User: The target is endoribonuclease YbeY from Macrococcus caseolyticus.

Target sequence: MLTVDFIDDNAQIDAKHLPEIERLLIFAAEQEGIDEEAEVAVSFVDENEIQAINKAYRNKDAVTDVISFALEEGEDDFEMSDEPRVLGDIIICVKRALEQAEEYGHSFERELGFLSLHGLLHLLGYDHMNESDEARMFGRQDEILNAFGLRRDV

Starting minibinder: MLEEVVERIAEELRELARRVRGDVLRRIRYRFFLPNGGATDRLFLVVVRDGEVKVKVRRYKARR

Backbone model:
Amino acid sequence: MLTVDFIDDNAQIDAKHLPEIERLLIFAAEQEGIDEEAEVAVSFVDENEIQAINKAYRNKDAVTDVISFALEEGEDDFEMSDEPRVLGDIIICVKRALEQAEEYGHSFERELGFLSLHGLLHLLGYDHMNESDEARMFGRQDEILNAFGLRRDV
Amino acid sequence: MLEEVVERIAEELRELARRVRGDVLRRIRYRFFLPNGGATDRLFLVVVRDGEVKVKVRRYKARR
Repeated sequence: MLTVDFIDDNAQIDAKHLPEIERLLIFAAEQEGIDEEAEVAVSFVDENEIQAINKAYRNKDAVTDVISFALEEGEDDFEMSDEPRVLGDIIICVKRALEQAEEYGHSFERELGFLSLHGLLHLLGYDHMNESDEARMFGRQDEILNAFGLRRDV
Repeated sequence: MLEEVVERIAEELRELARRVRGDVLRRIRYRFFLPNGGATDRLFLVVVRDGEVKVKVRRYKARR
């Protein structure tokens, strides 16, 4: 099963939001067929920190909403490991999530879910480098979000 | 240059792992700072199993 490790060193997010994100990511991993033990880290940061990360790792000196650190597949795999599969990290800028929720007209909780799921799908190998891949990835995100929260009363 | 440093670290980890008794799995994440001010991370997976030592290095790729 997926283990989600939350990191919020600078108290960017109210802990009340974390259980739903955890349930969503566990649900999404099941929907994507992740049967083995796996782990992911989710970090919450401010605008300055994510801008520095974006500059250092993506060569873009700009604030963004989410960055994921996916592990690339190697030349070969270790044989027979019982240890959890490390998926990588998801870094979320909380202030950008708040601003985007208002801009798009939906709840902060939905925006957190969207960004968390977006990051997870990147770690699982989805990409949006072209229109076809973009449509597939965002379509999958919508399917998972709707299935997870389809019974939420709006 | 970076790959030479990465391989040297992997060799050192293999040498240290050869001294370990029993089966072990360790994950070690290294951050490398680049001359241009950028950064890149590598994950070193050290496995000791049935007396065999393997060290595998995986890259992290940042995506939005």

Model: All structures and binding outcomes here are computed predictions, with no measurements behind them.

User: If the binder mutation R29G is made, does predicted binding suffer?

Model: Yes, predicted binding suffers badly. Binder Arg29 forms a salt bridge with target Asp89, and with glycine there the binder cannot be placed reliably. Losing the charge pair probably matters, though glycine may also loosen the first strand.

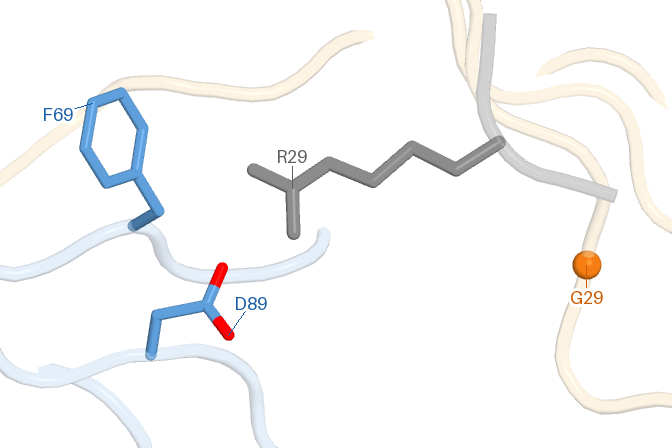
R29G, overlaid on the earlier pose, with the old side chain gray, the new residue orange and target Phe69 and Asp89 blue. Here and below, any dashes link polar atoms that lie close in one sampled model; the description keeps to bonds found in a majority of the models.

User: Does K54R give better predicted affinity than the running best has?

Model: No, predicted affinity is about equal. Binder Lys54, on the third strand, rests against target Phe78, whereas arginine only grazes Phe78 and Met80. Keeping the positive charge may be enough.

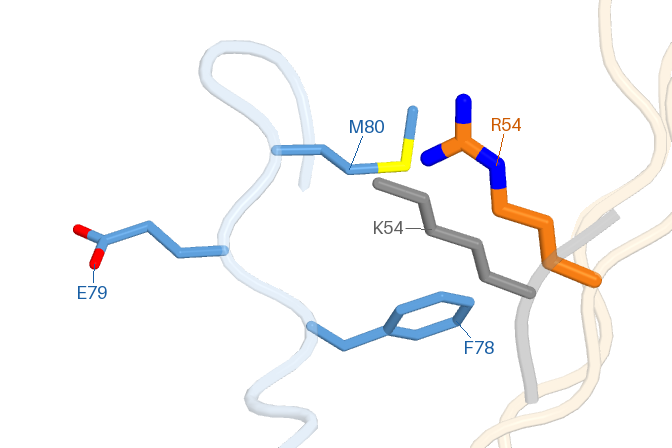
K54R beside target Phe78, Glu79 and Met80.

User: Say whether R27L raises predicted binding.

Model: It doesn't; it lowers predicted binding sharply. Binder Arg27, on the first strand, hydrogen-bonds to the target's Pro84 backbone and lies against Val86. Leucine's side chain cannot make that bond, which may explain why no dependable pose emerges.

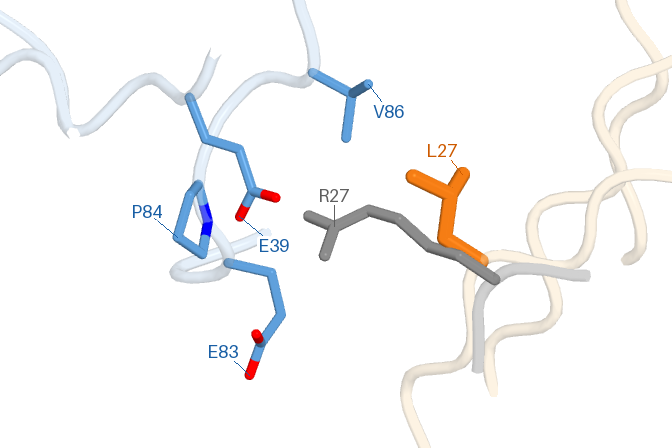
R27L, overlaid on the earlier pose, near target Glu39, Glu83, Pro84 and Val86.

User: Do A39L, A62F and R63S together strengthen or weaken the modelled complex?

Model: They weaken it in the model. Binder Ala39 and Arg63 make backbone hydrogen bonds with target Ala56 and Ser68, respectively, while binder Ala62 sits against target Tyr57, Arg58 and Phe69. Leucine and phenylalanine might crowd this region, but the variant's placement is uncertain.

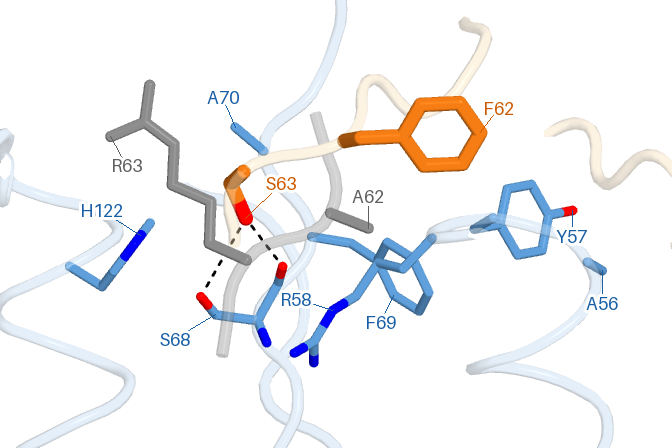
R63S and A62F among target Tyr57, Arg58, Ser68, Phe69 and His122.

User: With R31F, R63L and R64N, is binding expected to suffer?

Model: Yes, it is expected to suffer. Binder Arg31 hydrogen-bonds to target Tyr57, binder Arg63 leans on target His122, and binder Arg64 pairs with target Asp65. Removing positive charges plausibly hurts against this acidic target, though without a trustworthy pose the cause stays open.

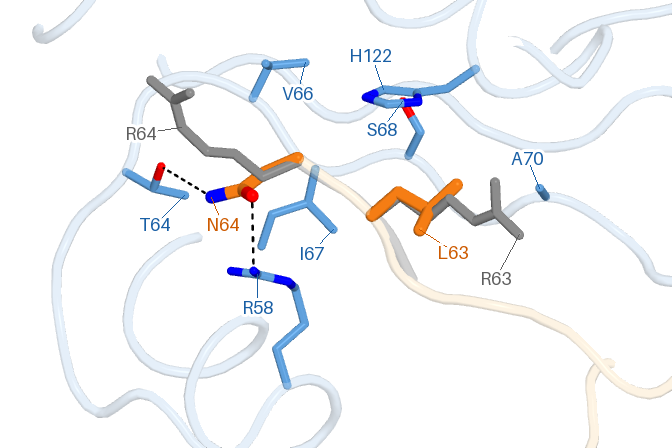
R64N and R63L near target Thr64, Val66, Ser68 and His122.

User: Does A62V give better predicted affinity than the running best has?

Model: Yes, far better predicted affinity. On the fourth strand, binder Val62 meets the same target residues as alanine: Tyr57, Arg58 and Phe69. Valine probably fills the space better, and its branched shape favors strands. Elsewhere, binder Val47, Arg49 and Arg63 gain contacts with target Met80, Glu79 and Asp127, respectively. This variant becomes the running best.

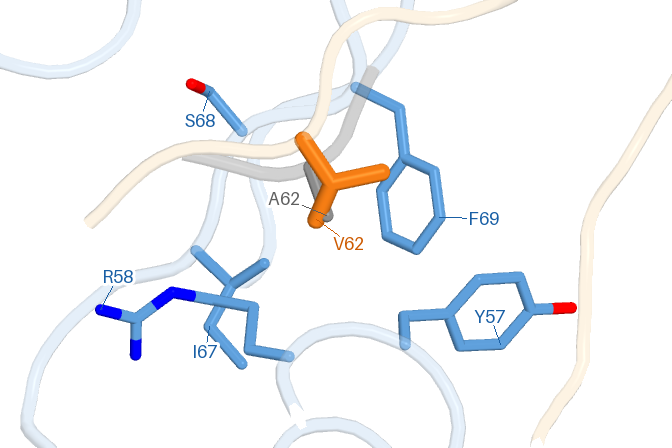
A62V beside target Tyr57, Arg58 and Phe69.

User: Say whether adding L45T, V47W and R63Y raises predicted binding.

Model: It does; predicted binding improves. On the second strand, binder Thr45 lies against target Met80, which leucine only brushes, and hydrogen-bonds to target Glu83. Binder Trp47 keeps valine's Met80 contact and adds a hydrogen bond to target Asp82. Both seem suited to a loop mixing greasy and acidic residues.

Binder Tyr63 keeps the backbone pairing with target Ser68 and touches Ala70, but gives up a salt bridge to Asp127. Other contacts shift too, so no single mutation earns the credit. All three join the running best.

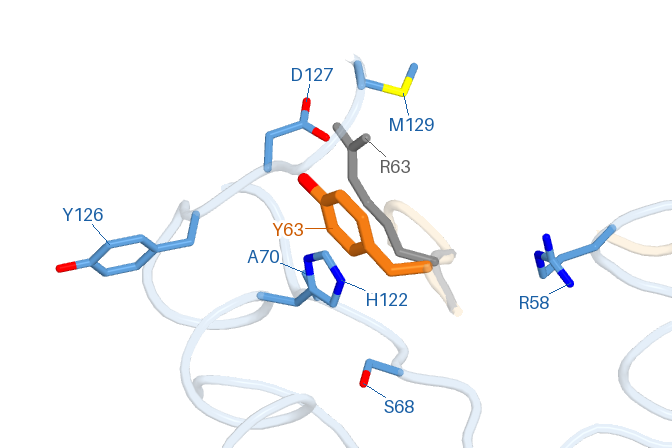
R63Y near target Ser68, Ala70, His122 and Asp127.

User: Does K54E strengthen or weaken the modelled complex?

Model: It weakens the modelled complex. Binder Glu54 still touches target Phe78 but loses lysine's hydrogen bond to the Glu79 backbone, and neighboring bonds to target Asp82 and Glu83 disappear. Since arginine is tolerated here, repulsion from the acidic loop is a likely cause.

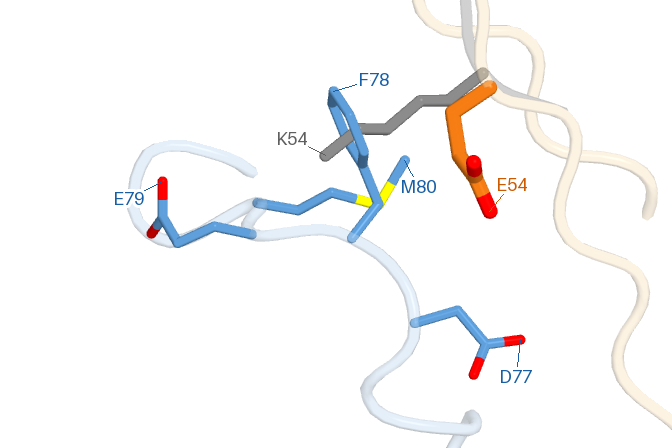
K54E beside target Asp77, Phe78, Glu79 and Met80.

User: If R27I, K54I and R64K are made, does predicted binding suffer?

Model: Yes, predicted binding suffers. Binder Ile27 loses arginine's salt bridges to target Glu39 and Glu83, and binder Ile54 trades target Phe78 and Glu79 for Met80. Binder Lys64 keeps its backbone bonds but lacks arginine's links to target Thr64 and Asp65. Any of these losses could contribute.

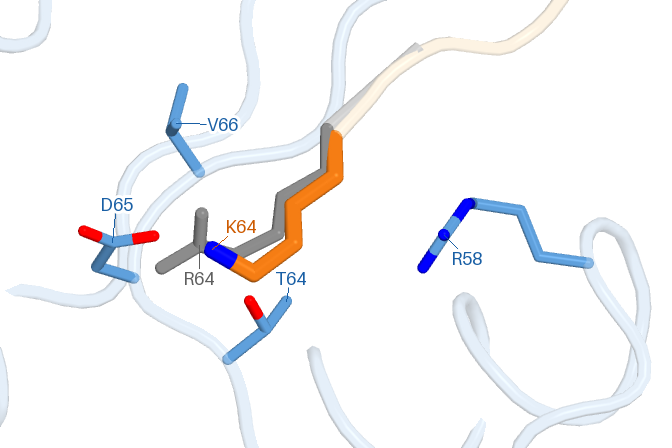
R64K near target Thr64, Asp65 and Val66.

User: Do R31K, R58M and Y60M give better predicted affinity than the running best has?

Model: No, much poorer predicted affinity. Binder Arg31 bonds to target Tyr57, binder Arg58 pairs with target Glu73 and Glu83, and binder Tyr60 covers target Phe69, Ala70 and Leu71. The variant has no convincing placement, perhaps because methionine supplies neither the charge nor the ring.

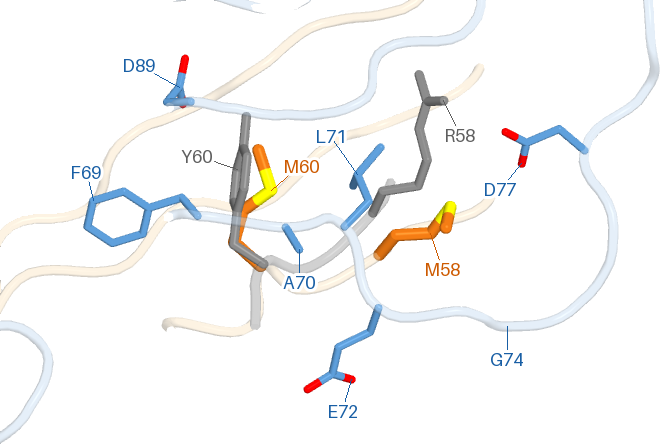
R58M and Y60M along target Phe69, Ala70, Leu71 and Glu72.

User: Say whether D41P, L43R and K56Y raise predicted binding.

Model: They don't; they lower predicted binding greatly. Binder Asp41 hydrogen-bonds to target Tyr57, binder Leu43 touches target Leu71, and binder Lys56 pairs with target Glu83. Proline could disrupt the second strand, arginine puts charge at a greasy contact, and tyrosine cannot form the salt bridge. These remain guesses, as the new pose is unreliable.

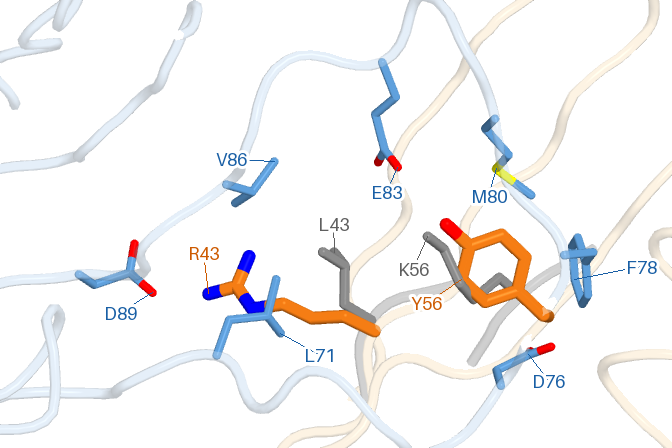
K56Y and L43R, overlaid on the earlier pose, near target Leu71, Phe78, Met80 and Glu83.

User: Does K61R strengthen or weaken the modelled complex?

Model: It does neither in the model. Binder Arg61 preserves lysine's backbone pairing with target Ala70 and its contact with Glu72. An added salt bridge to target Asp127 brings no clear benefit, so the running best keeps lysine.

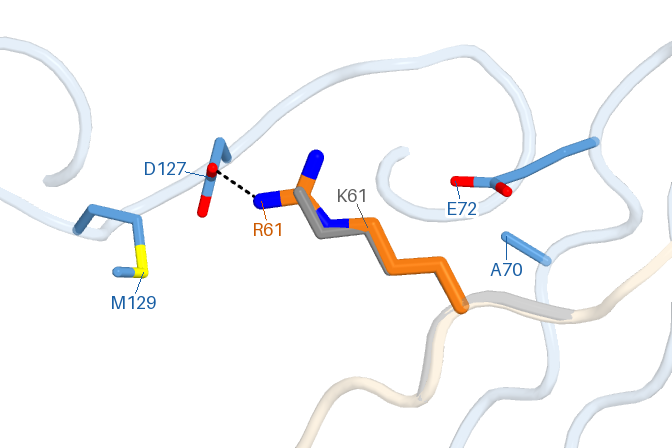
K61R beside target Ala70, Glu72 and Asp127.

User: With W47L, R58K and V62W, is binding expected to suffer?

Model: Yes, it is expected to suffer heavily. Binder Leu47 loses tryptophan's hold on target Met80 and Asp82, and binder Lys58, though still positive, loses the bridges to target Glu73 and Glu83. Binder Trp62 keeps valine's partners and even bonds to the target's Tyr57 backbone, so the contacts don't show whether its bulk is harmful.

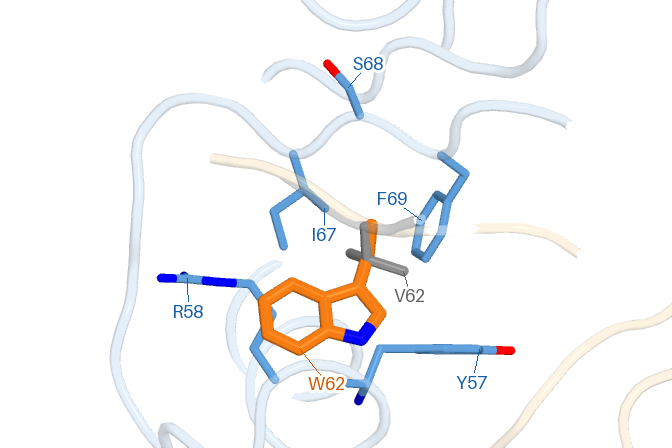
V62W beside target Tyr57, Arg58 and Phe69.

User: Do L25R, Y60V and Y63D give better predicted affinity than the running best has?

Model: No, far poorer predicted affinity. Binder residue 25 shifts from target Glu83 to Met80, binder residues 60 and 63 both lose target Ala70, and binder Arg27 loses its salt bridges. Removing two rings probably thins the packing, and binder Asp63 may repel target Asp127.

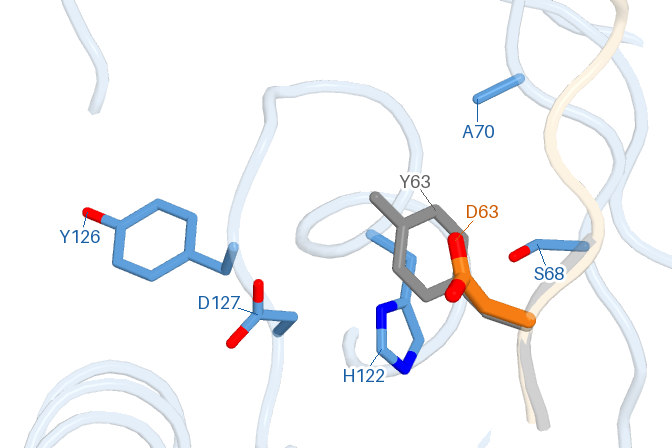
Y63D near target Ser68, Ala70, His122 and Asp127.

User: Say whether D41I raises predicted binding.

Model: It doesn't; it lowers predicted binding. Binder Ile41 still touches target Tyr57 but cannot make aspartate's hydrogen bond, suggesting that this tyrosine prefers a polar partner. Binder Thr45 and Arg58 also lose their respective links to target Glu83 and Glu73.

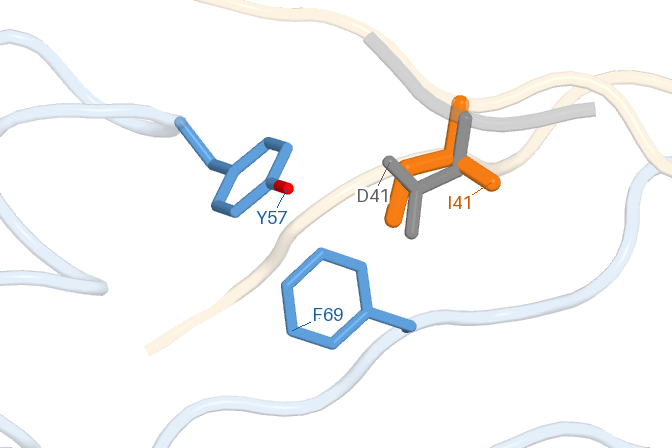
D41I beside target Tyr57 and Phe69.

User: Does Y63R strengthen or weaken the modelled complex?

Model: Neither; the modelled complex is about as strong. Binder Arg63 keeps the backbone pairing with target Ser68 and the His122 contact, exchanging Ala70 for bonds to Tyr126 and Asp127. This hints that the earlier three-mutation gain owes more to L45T, V47W or both. Tyrosine stays.

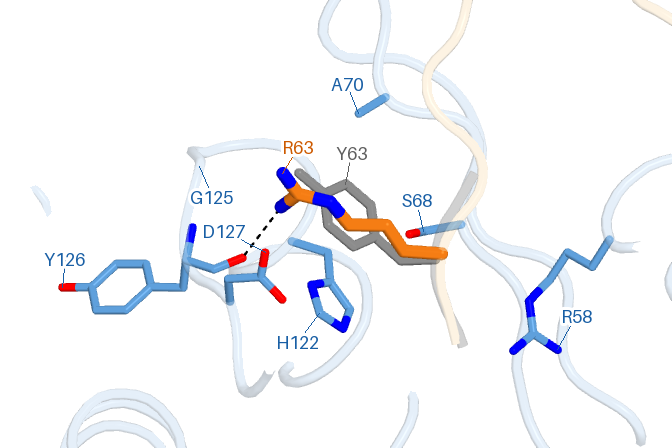
Y63R among target Ser68, His122, Tyr126 and Asp127.

User: If R31M, D41L and R59K are made, does predicted binding suffer?

Model: Yes, predicted binding drops. Binder Met31 and Leu41 both touch target Tyr57 without the hydrogen bonds that arginine and aspartate provide, while binder Lys59 retains the backbone pairing with target Glu72. As with D41I, greasy contact seems a poor substitute around that tyrosine.

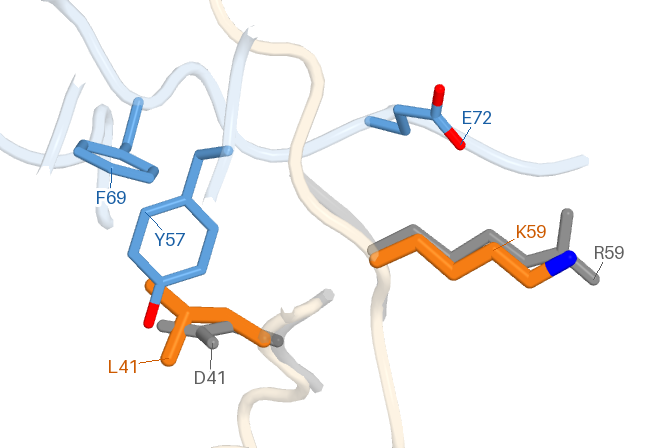
R59K and D41L with target Tyr57, Phe69 and Glu72.

User: Do W47V, Y60F and K61R give better predicted affinity than the running best has?

Model: No, much poorer predicted affinity. The binder gives up Trp47, which engages target Met80 and Asp82, and the hydroxyl of its Tyr60, which lies over target Phe69 to Leu71. K61R alone is neutral, so suspicion falls on the other two, but the pose is too uncertain to explain so large a drop.

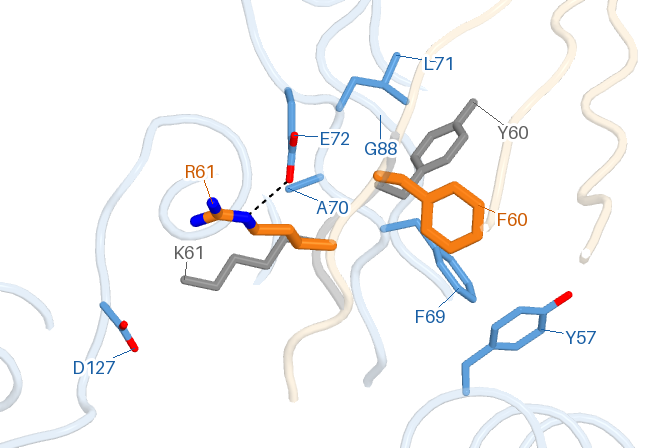
Y60F and K61R along target Phe69, Ala70, Leu71 and Glu72.

User: Say whether T45Y, W47V and V62P raise predicted binding.

Model: They don't; predicted binding falls steeply. Binder Tyr45 and Val47 lose target Met80 and the hydrogen bonds to Glu83 and Asp82. Binder Pro62 keeps valine's partners, but may distort the strand that pairs with the target.

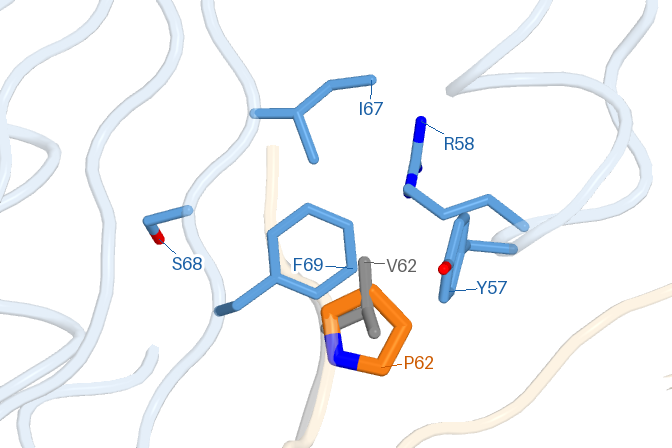
V62P beside target Tyr57, Arg58 and Phe69.

User: Which design is best overall?

Model: The variant carrying L45T, V47W, A62V and R63Y, which is predicted to bind far better than the start and has a confidently modelled interface.

Its sequence: MLEEVVERIAEELRELARRVRGDVLRRIRYRFFLPNGGATDRLFTVWVRDGEVKVKVRRYKVYR

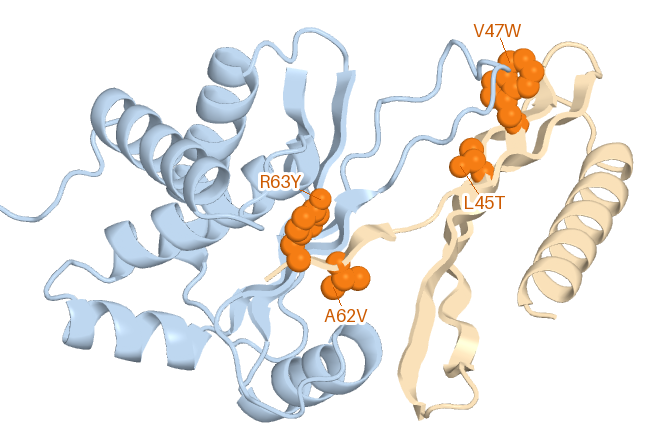
The whole final complex, with the target pale blue, the binder pale orange and the side chains that differ from the start as orange spheres.

User: What does this target want from a binder?

Model: The predictions favor a binder whose residues 59, 61 and 63 pair backbone to backbone with target Glu72, Ala70 and Ser68. A compact, branched valine at binder position 62 gives the clearest single gain. Position 61 accepts lysine or arginine, and 63 tyrosine or arginine.

They also favor positive side chains facing the target's acidic surface, notably binder Arg27, Arg29 and lysine or arginine at 54, along with binder Asp41 as a hydrogen-bond partner for target Tyr57. Support for the binder's polar Arg31, Lys56, Arg58 and Arg64, and for packing by its Leu43, Thr45, Trp47 and Tyr60, comes only from combined mutations.

The predictions argue against stripping those positive charges, placing an acid at 54 or making position 41 greasy. Less certainly, they discourage proline in the strands and large rings at 62.